Biochemist: How does a small binder cover exposed aromatic and methionine side chains while satisfying the charged and polar groups among them? That is the problem posed by this DUF2787 domain-containing protein from Vibrio.

Target: MLTLKQNLPITVPNELIEFISEHVQRDGISIIGFNDTNYHPSTGGFRPVEVMVEKLGNYVALHYYTEFAYEGQSSDAQLCKSNDFDLSLNTYYSEFMGIMPLNDEVSETFEMFVKNTISYANLGMYDELKVDFLGGHLLLHKDIVEV

Starting minibinder: MTEEQKKILLSIQTILQQITNLVIEYIKNVDPETAKAIIKAVDKFIDDAMKALYRAFNPDDDDDDDYRRRYFTKFRD

Modelled complex:
Amino acid sequence: MLTLKQNLPITVPNELIEFISEHVQRDGISIIGFNDTNYHPSTGGFRPVEVMVEKLGNYVALHYYTEFAYEGQSSDAQLCKSNDFDLSLNTYYSEFMGIMPLNDEVSETFEMFVKNTISYANLGMYDELKVDFLGGHLLLHKDIVEV
Amino acid sequence: MTEEQKKILLSIQTILQQITNLVIEYIKNVDPETAKAIIKAVDKFIDDAMKALYRAFNPDDDDDDDYRRRYFTKFRD
Repeated sequence: MLTLKQNLPITVPNELIEFISEHVQRDGISIIGFNDTNYHPSTGGFRPVEVMVEKLGNYVALHYYTEFAYEGQSSDAQLCKSNDFDLSLNTYYSEFMGIMPLNDEVSETFEMFVKNTISYANLGMYDELKVDFLGGHLLLHKDIVEV
Repeated sequence: MTEEQKKILLSIQTILQQITNLVIEYIKNVDPETAKAIIKAVDKFIDDAMKALYRAFNPDDDDDDDYRRRYFTKFRD
């Protein structure tokens, strides 16, 4: 079980840390993609999610959690950020509310989005789960507290 | 949109996501195809509700789609 090593203004559900522990094996930065390959502008489906994580040994740091949705007409539709929790910059973007600070007022919202994403993955609603390894380190060399 | 309207909409979105979470707990023993259909219907209801509330708070704002595509596209700038 990986240990979250960040000082965040929101609560990270254990379900996400458990999921990362099961799917991310390499030290460095990875992006976990949750995809429903049947998600389409005309038919709907489950919107894609990306979670960017950084691993160093038994430690993990989260960079972002982003949900996307199609915008525009069928042939001109493009995936756009719908809900973006930027845990590096402490900002939240919603397609309905715009940009606002990531703080404890947003914590329950983040928790529910994350828990529902993990539940959808466990129920098989996403038919494609990808872990793209990028390498490198950005946060853990700065955010790990040596005791 | 005013800061008070944003807080109201944030609270509503949180409640709607909580409803999804609760529905998932009650459908754990339902066959997978029925479970998927229920969750998909709940998700569509949430999206429709949020869009309707956004339009109620912003009755003259029809160009938000172009802004989002310009600045928030997953694969484009």

Structural biologist: The binder offers two helices and a loop-like tail. All structures and outcomes here are computed, and none has been checked by experiment. Edited residues are the binder's, and the partners they touch are the target's.

Biochemist: Is Gln18Lys/Asn21His/Asp66Phe/Arg69Gln a poorer binder than the starting design?

Structural biologist: No, it is predicted to bind better and becomes the running best. On helix 1, Lys18 turns a hydrogen bond with target Glu108 into a salt bridge, while His21 keeps the bond to Asn116 and adds contact with Met112. In the tail, Phe66 reaches Phe96 and Gln69 gives up a backbone hydrogen bond. The pose also shifts, so credit cannot be assigned.

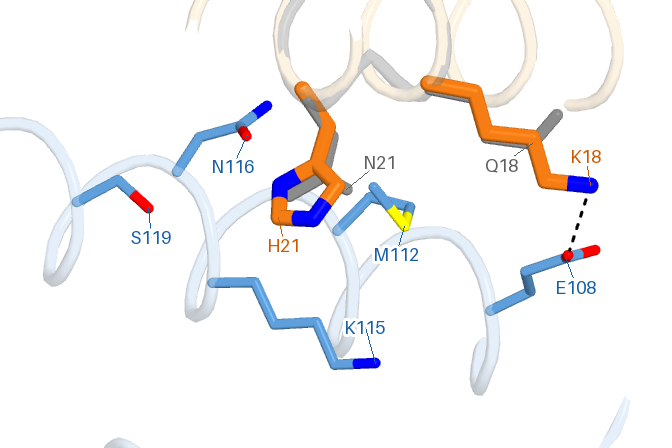
Gln18Lys and Asn21His near target Glu108, Met112 and Asn116, with old side chains gray, new ones orange and target residues blue. The close-ups each come from a single predicted structure, whose polar contacts are dashed; the text goes by what most predictions agree on, which may be fewer bonds.

Biochemist: Would Lys7Glu/His21Arg/Ile24Arg be preferred over the running best?

Structural biologist: No, the predictions favor the running best by far. Two of these helix 1 edits bring like charges together: Glu7 near target Glu105, and Arg21 near Lys115, without the bond to Asn116. Arg24 gains hydrogen bonds but leaves Tyr120. Repulsion is a plausible cause.

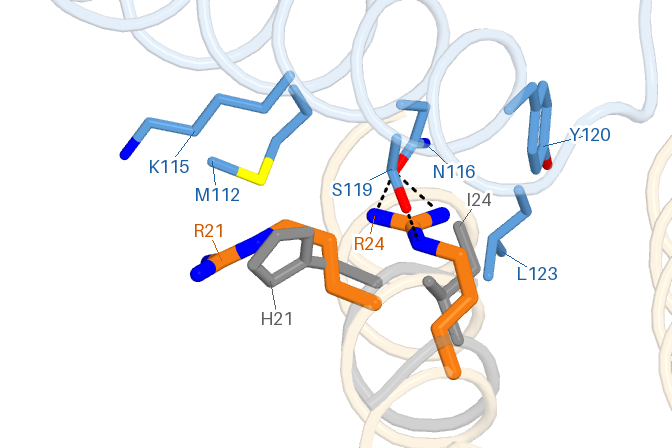
Ile24Arg and His21Arg near target Lys115, Asn116 and Tyr120.

Biochemist: My colleague thinks Met1Ile/Thr14Ser/Ile39Leu weakens binding. Is that true?

Structural biologist: The predictions agree, and the loss is large. On helix 1, Ser14 bonds to target Glu108 instead of Thr109. On helix 2, Leu39 keeps Phe46 and Tyr120 and adds Met125, while residue 1 stays marginal. Some tail contacts vanish, but little here explains so large a drop.

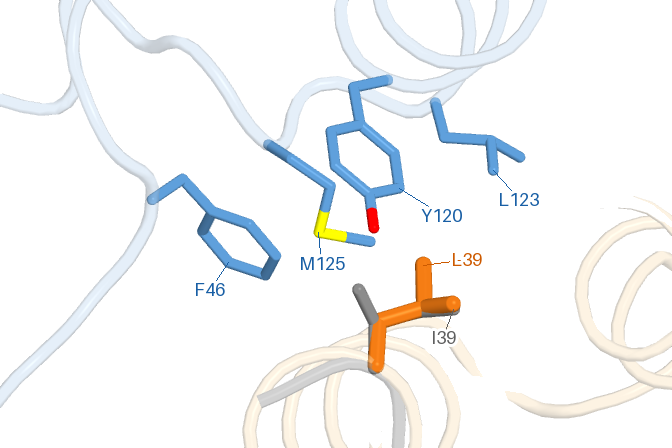
Ile39Leu near target Phe46, Tyr120 and Met125.

Biochemist: Gain, loss or no change from Gln13Leu/Lys36Arg?

Structural biologist: A predicted gain, so both are carried forward. Leu13 on helix 1 gives target Phe113 a nonpolar neighbor. On helix 2, lysine only rested against Met125; Arg36 also bonds to its backbone, touches Phe46 and forms a salt bridge with target Asp36. Either edit could be responsible.

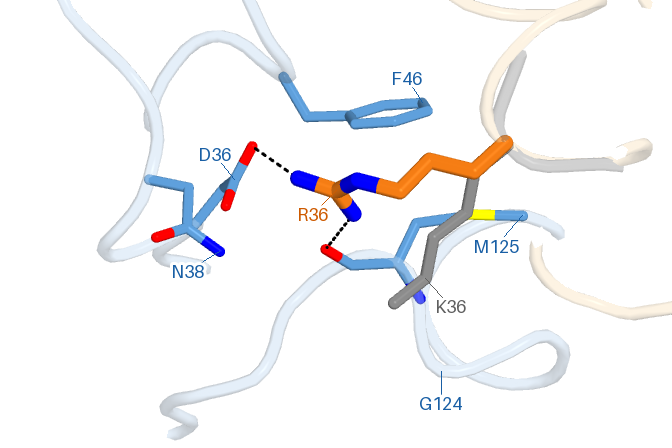
Lys36Arg near target Asp36, Phe46 and Met125.

Biochemist: How would you describe the impact of Leu10Phe/Met50Glu?

Structural biologist: Strongly negative, most likely. Leu10 on helix 1 nestles among target Met97, Val106 and Thr109. Phenylalanine touches more residues, but the salt bridge from binder Lys7 to Glu105 disappears, perhaps through crowding. On helix 2, Glu50 puts a charge against Phe96, where methionine was a natural match.

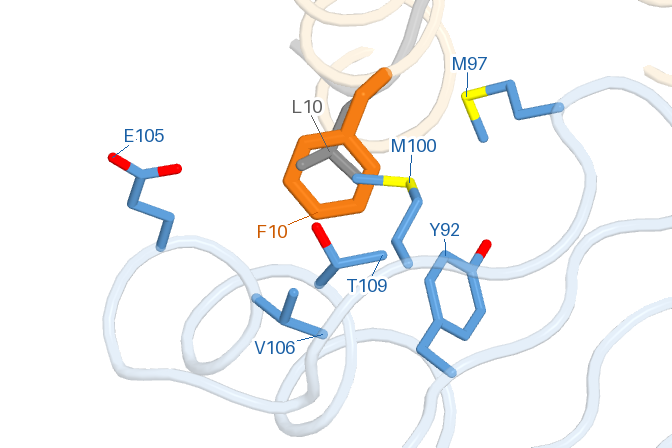
Leu10Phe among target Met97, Glu105, Val106 and Thr109.

Biochemist: Is Thr20Tyr/Ile27Leu a poorer binder than the running best?

Structural biologist: Yes, it is predicted to be poorer. On helix 1, Tyr20 exchanges threonine's contact with target Asn116 for packing and a hydrogen bond with Tyr120, and Leu27 comes just within reach of Leu123. These contacts don't explain the decline.

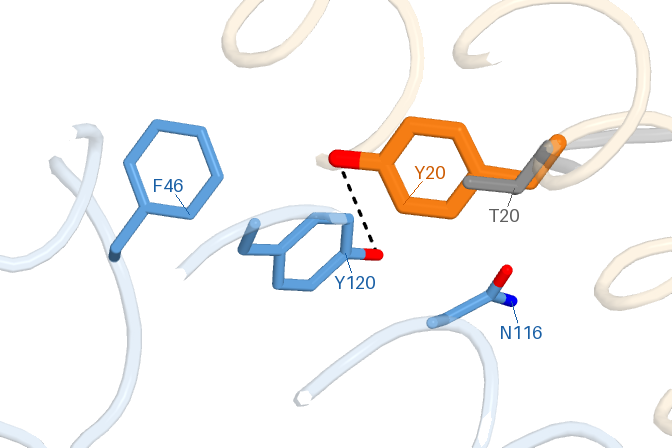
Thr20Tyr near target Asn116 and Tyr120.

Biochemist: Would Lys6Asn/Gln17Asn/Lys18Arg/Arg36Lys be preferred?

Structural biologist: No, the running best is expected to bind better. Arg18 preserves the salt bridge to target Glu108, but the other side chains lose reach. On helix 1, Asn6 drops the bond to Met97's backbone, and Asn17 loses Phe113 and the side-chain bond to Asn116. Lys36 gives up target Asp36 and Phe46.

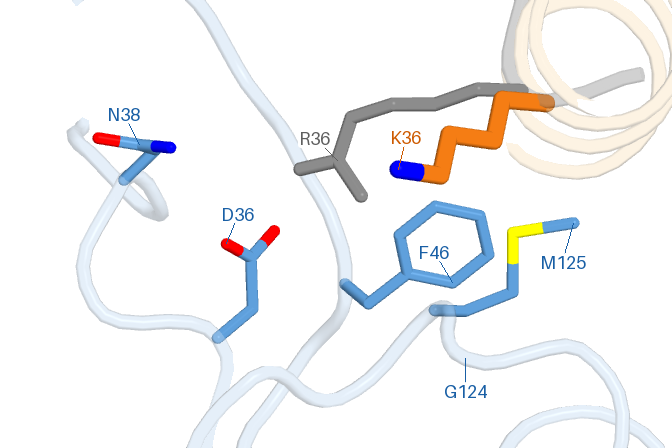
Arg36Lys near target Asp36, Phe46 and Met125.

Biochemist: My colleague expects Leu10Tyr/His21Gln/Arg36Tyr to bind more poorly. Your opinion?

Structural biologist: Far more poorly, according to the predictions. Tyr10 adds hydrogen bonds to target Thr109 and the Glu105 backbone, yet Lys7 again loses its salt bridge, suggesting that a ring here unsettles helix 1. Gln21 loses the bond to Asn116, and Tyr36 offers target Asp36 a hydrogen bond without a complementary charge.

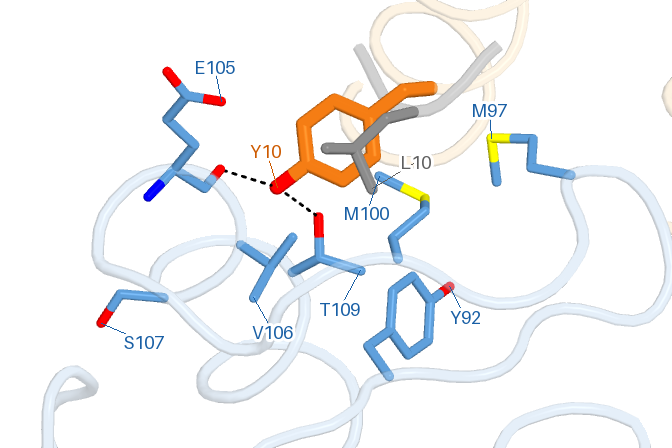
Leu10Tyr among target Met97, Glu105, Val106 and Thr109.

Biochemist: Gain, loss or no change from Lys6Glu/Arg70Trp?

Structural biologist: No predicted change, so the running best stays. Glu6 loses the hydrogen bond to target Met97's backbone, which seems dispensable. In the tail, residue 70 only grazes Tyr93 as either arginine or tryptophan.

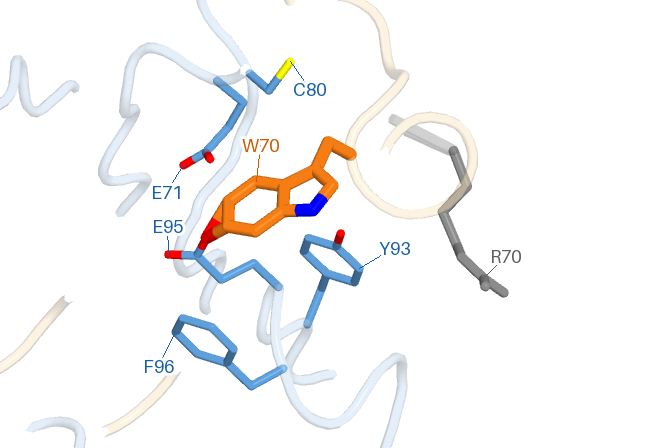
Arg70Trp near target Tyr93, with the old binder laid onto the new pose.

Biochemist: What is the impact of Leu9Lys/Asp47Asn?

Structural biologist: Very negative, most likely. On helix 1, Lys9 bonds to target Phe96's backbone but brings a charge against Met97, where leucine lay. On helix 2, Asn47 removes the like-charge pairing with Glu95 but also the salt bridge to target Arg47, which may matter more.

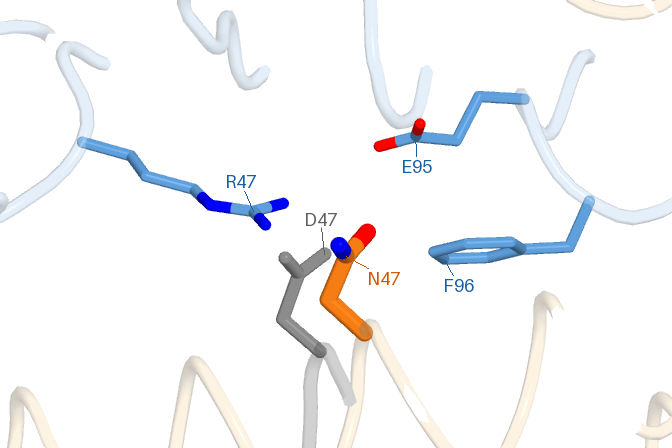
Asp47Asn near target Arg47, Glu95 and Phe96.

Biochemist: Is Leu13Met/Asp47Tyr/Met50Trp a poorer binder?

Structural biologist: Yes, it is modelled as much poorer. Met13 still meets target Phe113, and Trp50 spreads from Phe96 onto Met97. Tyr47 leans on target Arg47 and bonds to Glu71, but cannot form the salt bridge. Binder His21 also loses its bond to Asn116, so the added bulk may disturb the fit.

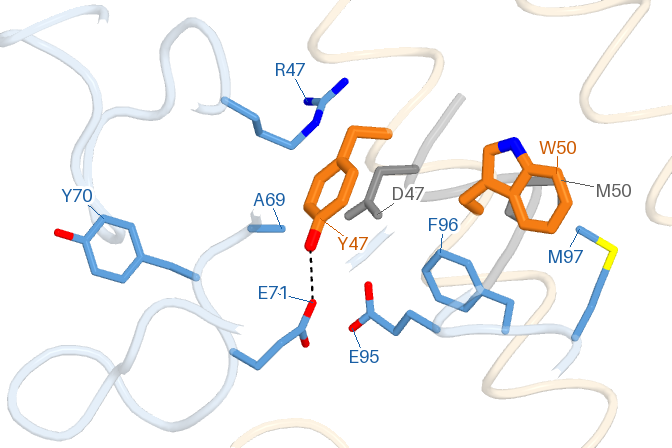
Asp47Tyr and Met50Trp near target Arg47, Glu71, Phe96 and Met97.

Biochemist: Would Ala35Tyr/Asp47Phe/Phe75Leu be preferred?

Structural biologist: No, the running best has the better predicted binding. On helix 2, Tyr35 engages target Leu123 and Met125, which alanine hardly reached, while tail residue 75 has no stable partner either way. Phe47 trades the salt bridge for contact with Phe96. Each replacement of Asp47 has accompanied a loss, which suggests its charge matters.

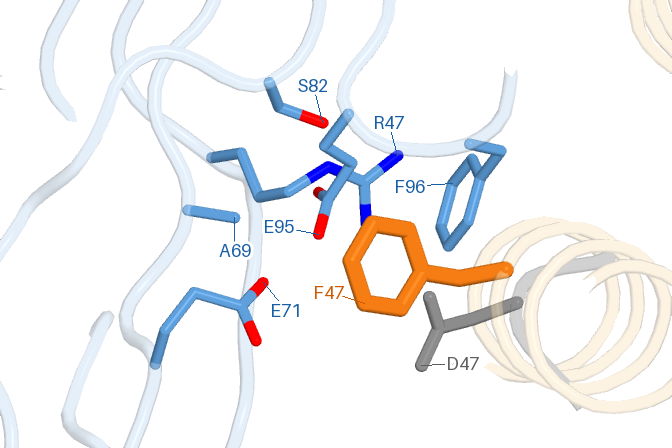
Asp47Phe near target Arg47, Glu95 and Phe96.

Biochemist: Is my colleague right that Ile24Leu/Ile39Val/Thr73Ala weakens binding?

Structural biologist: No, predicted binding is comparable, and the edits are not kept. Leu24 retains isoleucine's partners and adds target Leu123, Val39 still meets Phe46 and Tyr120, and Ala73 in the tail picks up Tyr93. The helix edits preserve nonpolar packing, which may be why little changes.

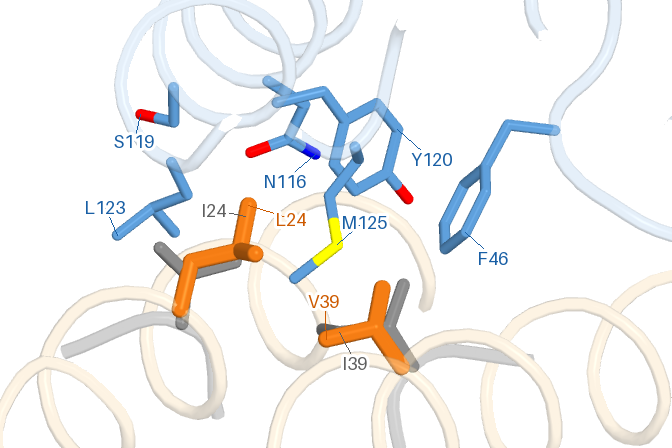
Ile24Leu and Ile39Val near target Phe46, Tyr120 and Leu123.

Biochemist: Gain, loss or no change from Gln17Val/Met50Ala/Lys74Leu?

Structural biologist: A large predicted loss. Val17 touches target Met112 and Phe113 but has no side-chain amide to bond with Asn116. Ala50 offers Phe96 much less surface than methionine. Tail residue 74 only brushes the target before and after, so the helix edits are the likelier causes.

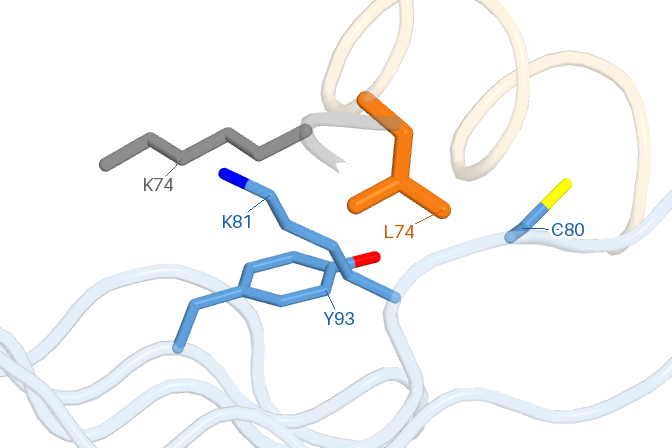
Lys74Leu near target Cys80 and Lys81, with the old binder laid onto the new pose.

Biochemist: How would you describe the impact of Leu13Phe/Lys51Val/Gln69Asn?

Structural biologist: Negative, most likely. Phe13 reaches beyond target Phe113 to Asn83, Met97 and Thr109, but binder Gln17 loses Phe113, perhaps displaced by the ring. Val51 on helix 2 touches Phe96 as lysine did, and residue 69 still has no lasting partner.

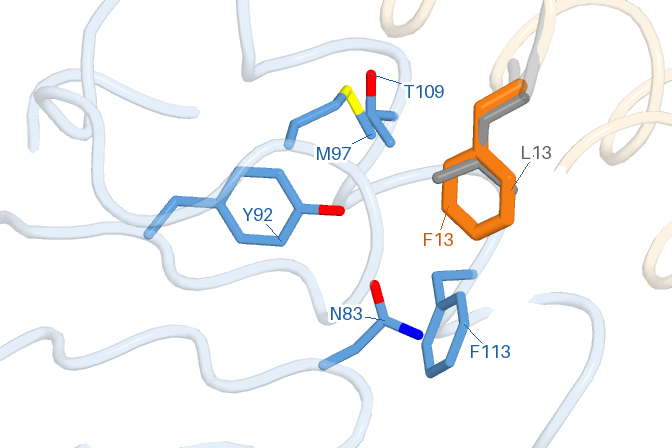
Leu13Phe near target Asn83, Met97, Thr109 and Phe113.

Biochemist: Is Asp43Leu/Tyr54Phe/Lys74Asn a poorer binder than the running best?

Structural biologist: No, it is predicted to bind better, and all three are kept. On helix 2, Leu43 lies against target Phe46, where aspartate merely skimmed Gly45, and Phe54 maintains the contact with Phe96. In the tail, Asn74 settles against Tyr64 and bonds to Thr66 and Lys81. Both the nonpolar contact and the polar anchor could contribute.

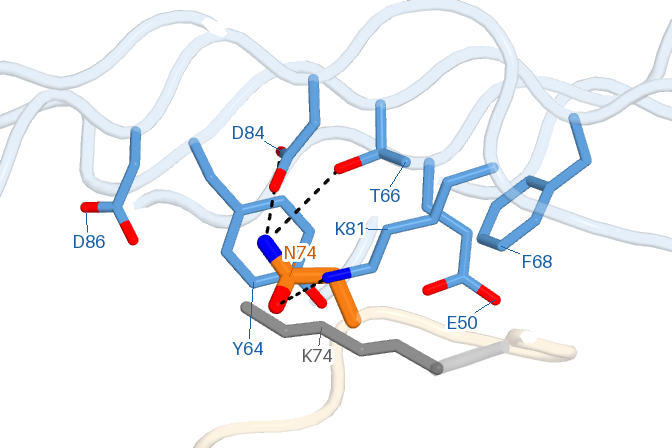
Lys74Asn near target Tyr64, Thr66 and Lys81.

Biochemist: Which design is best overall?

Structural biologist: That one, which carries Gln13Leu/Gln18Lys/Asn21His/Lys36Arg/Asp43Leu/Tyr54Phe/Asp66Phe/Arg69Gln/Lys74Asn. It is predicted to bind far better than the start, and its interface is modelled with confidence.

Final minibinder: MTEEQKKILLSILTILQKITHLVIEYIKNVDPETARAIIKAVLKFIDDAMKALFRAFNPDDDDDDFYRQRYFTNFRD

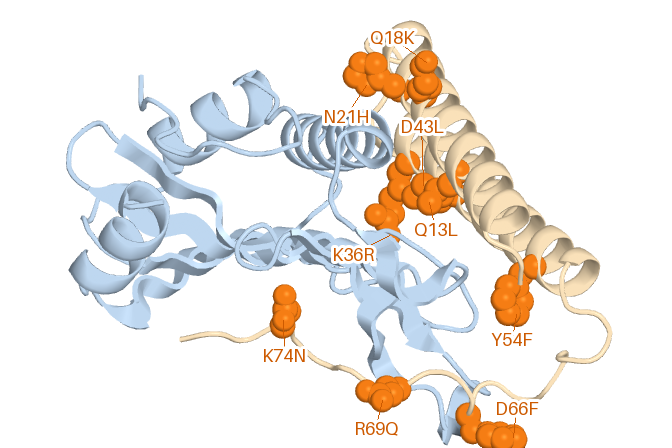
The final complex, with the target pale blue, the binder pale orange and side chains that differ from the start as orange spheres.

Biochemist: So what does this target want from a binder?

Structural biologist: Every step combined edits, so single-position preferences are inferences. The predictions favor moderately sized nonpolar side chains on helix 1: Leu9 and Leu10 against target Met97, Leu13 against Phe113, and isoleucine or leucine at 24 against Tyr120. On helix 2, they favor Ile39 or Val39 with Leu43 against target Phe46, and Met50 and Phe54 against Phe96.

Around that packing, they favor matched charges: binder Lys7 with target Glu105, Lys18 with Glu108, Arg36 with Asp36, and Asp47 with Arg47. Binder Thr14 supplies a hydrogen bond to target Thr109, Gln17 and His21 to Asn116, and Asn74 to Thr66 and Lys81.

They disfavor aromatic rings at binder positions 10 and 13, charges at 9, 24 and 50, like charges facing target Glu105 or Lys115, and giving up binder Asp47 or Gln17. Extra contacts from a bigger side chain often came with poorer predicted binding when existing polar pairings were lost.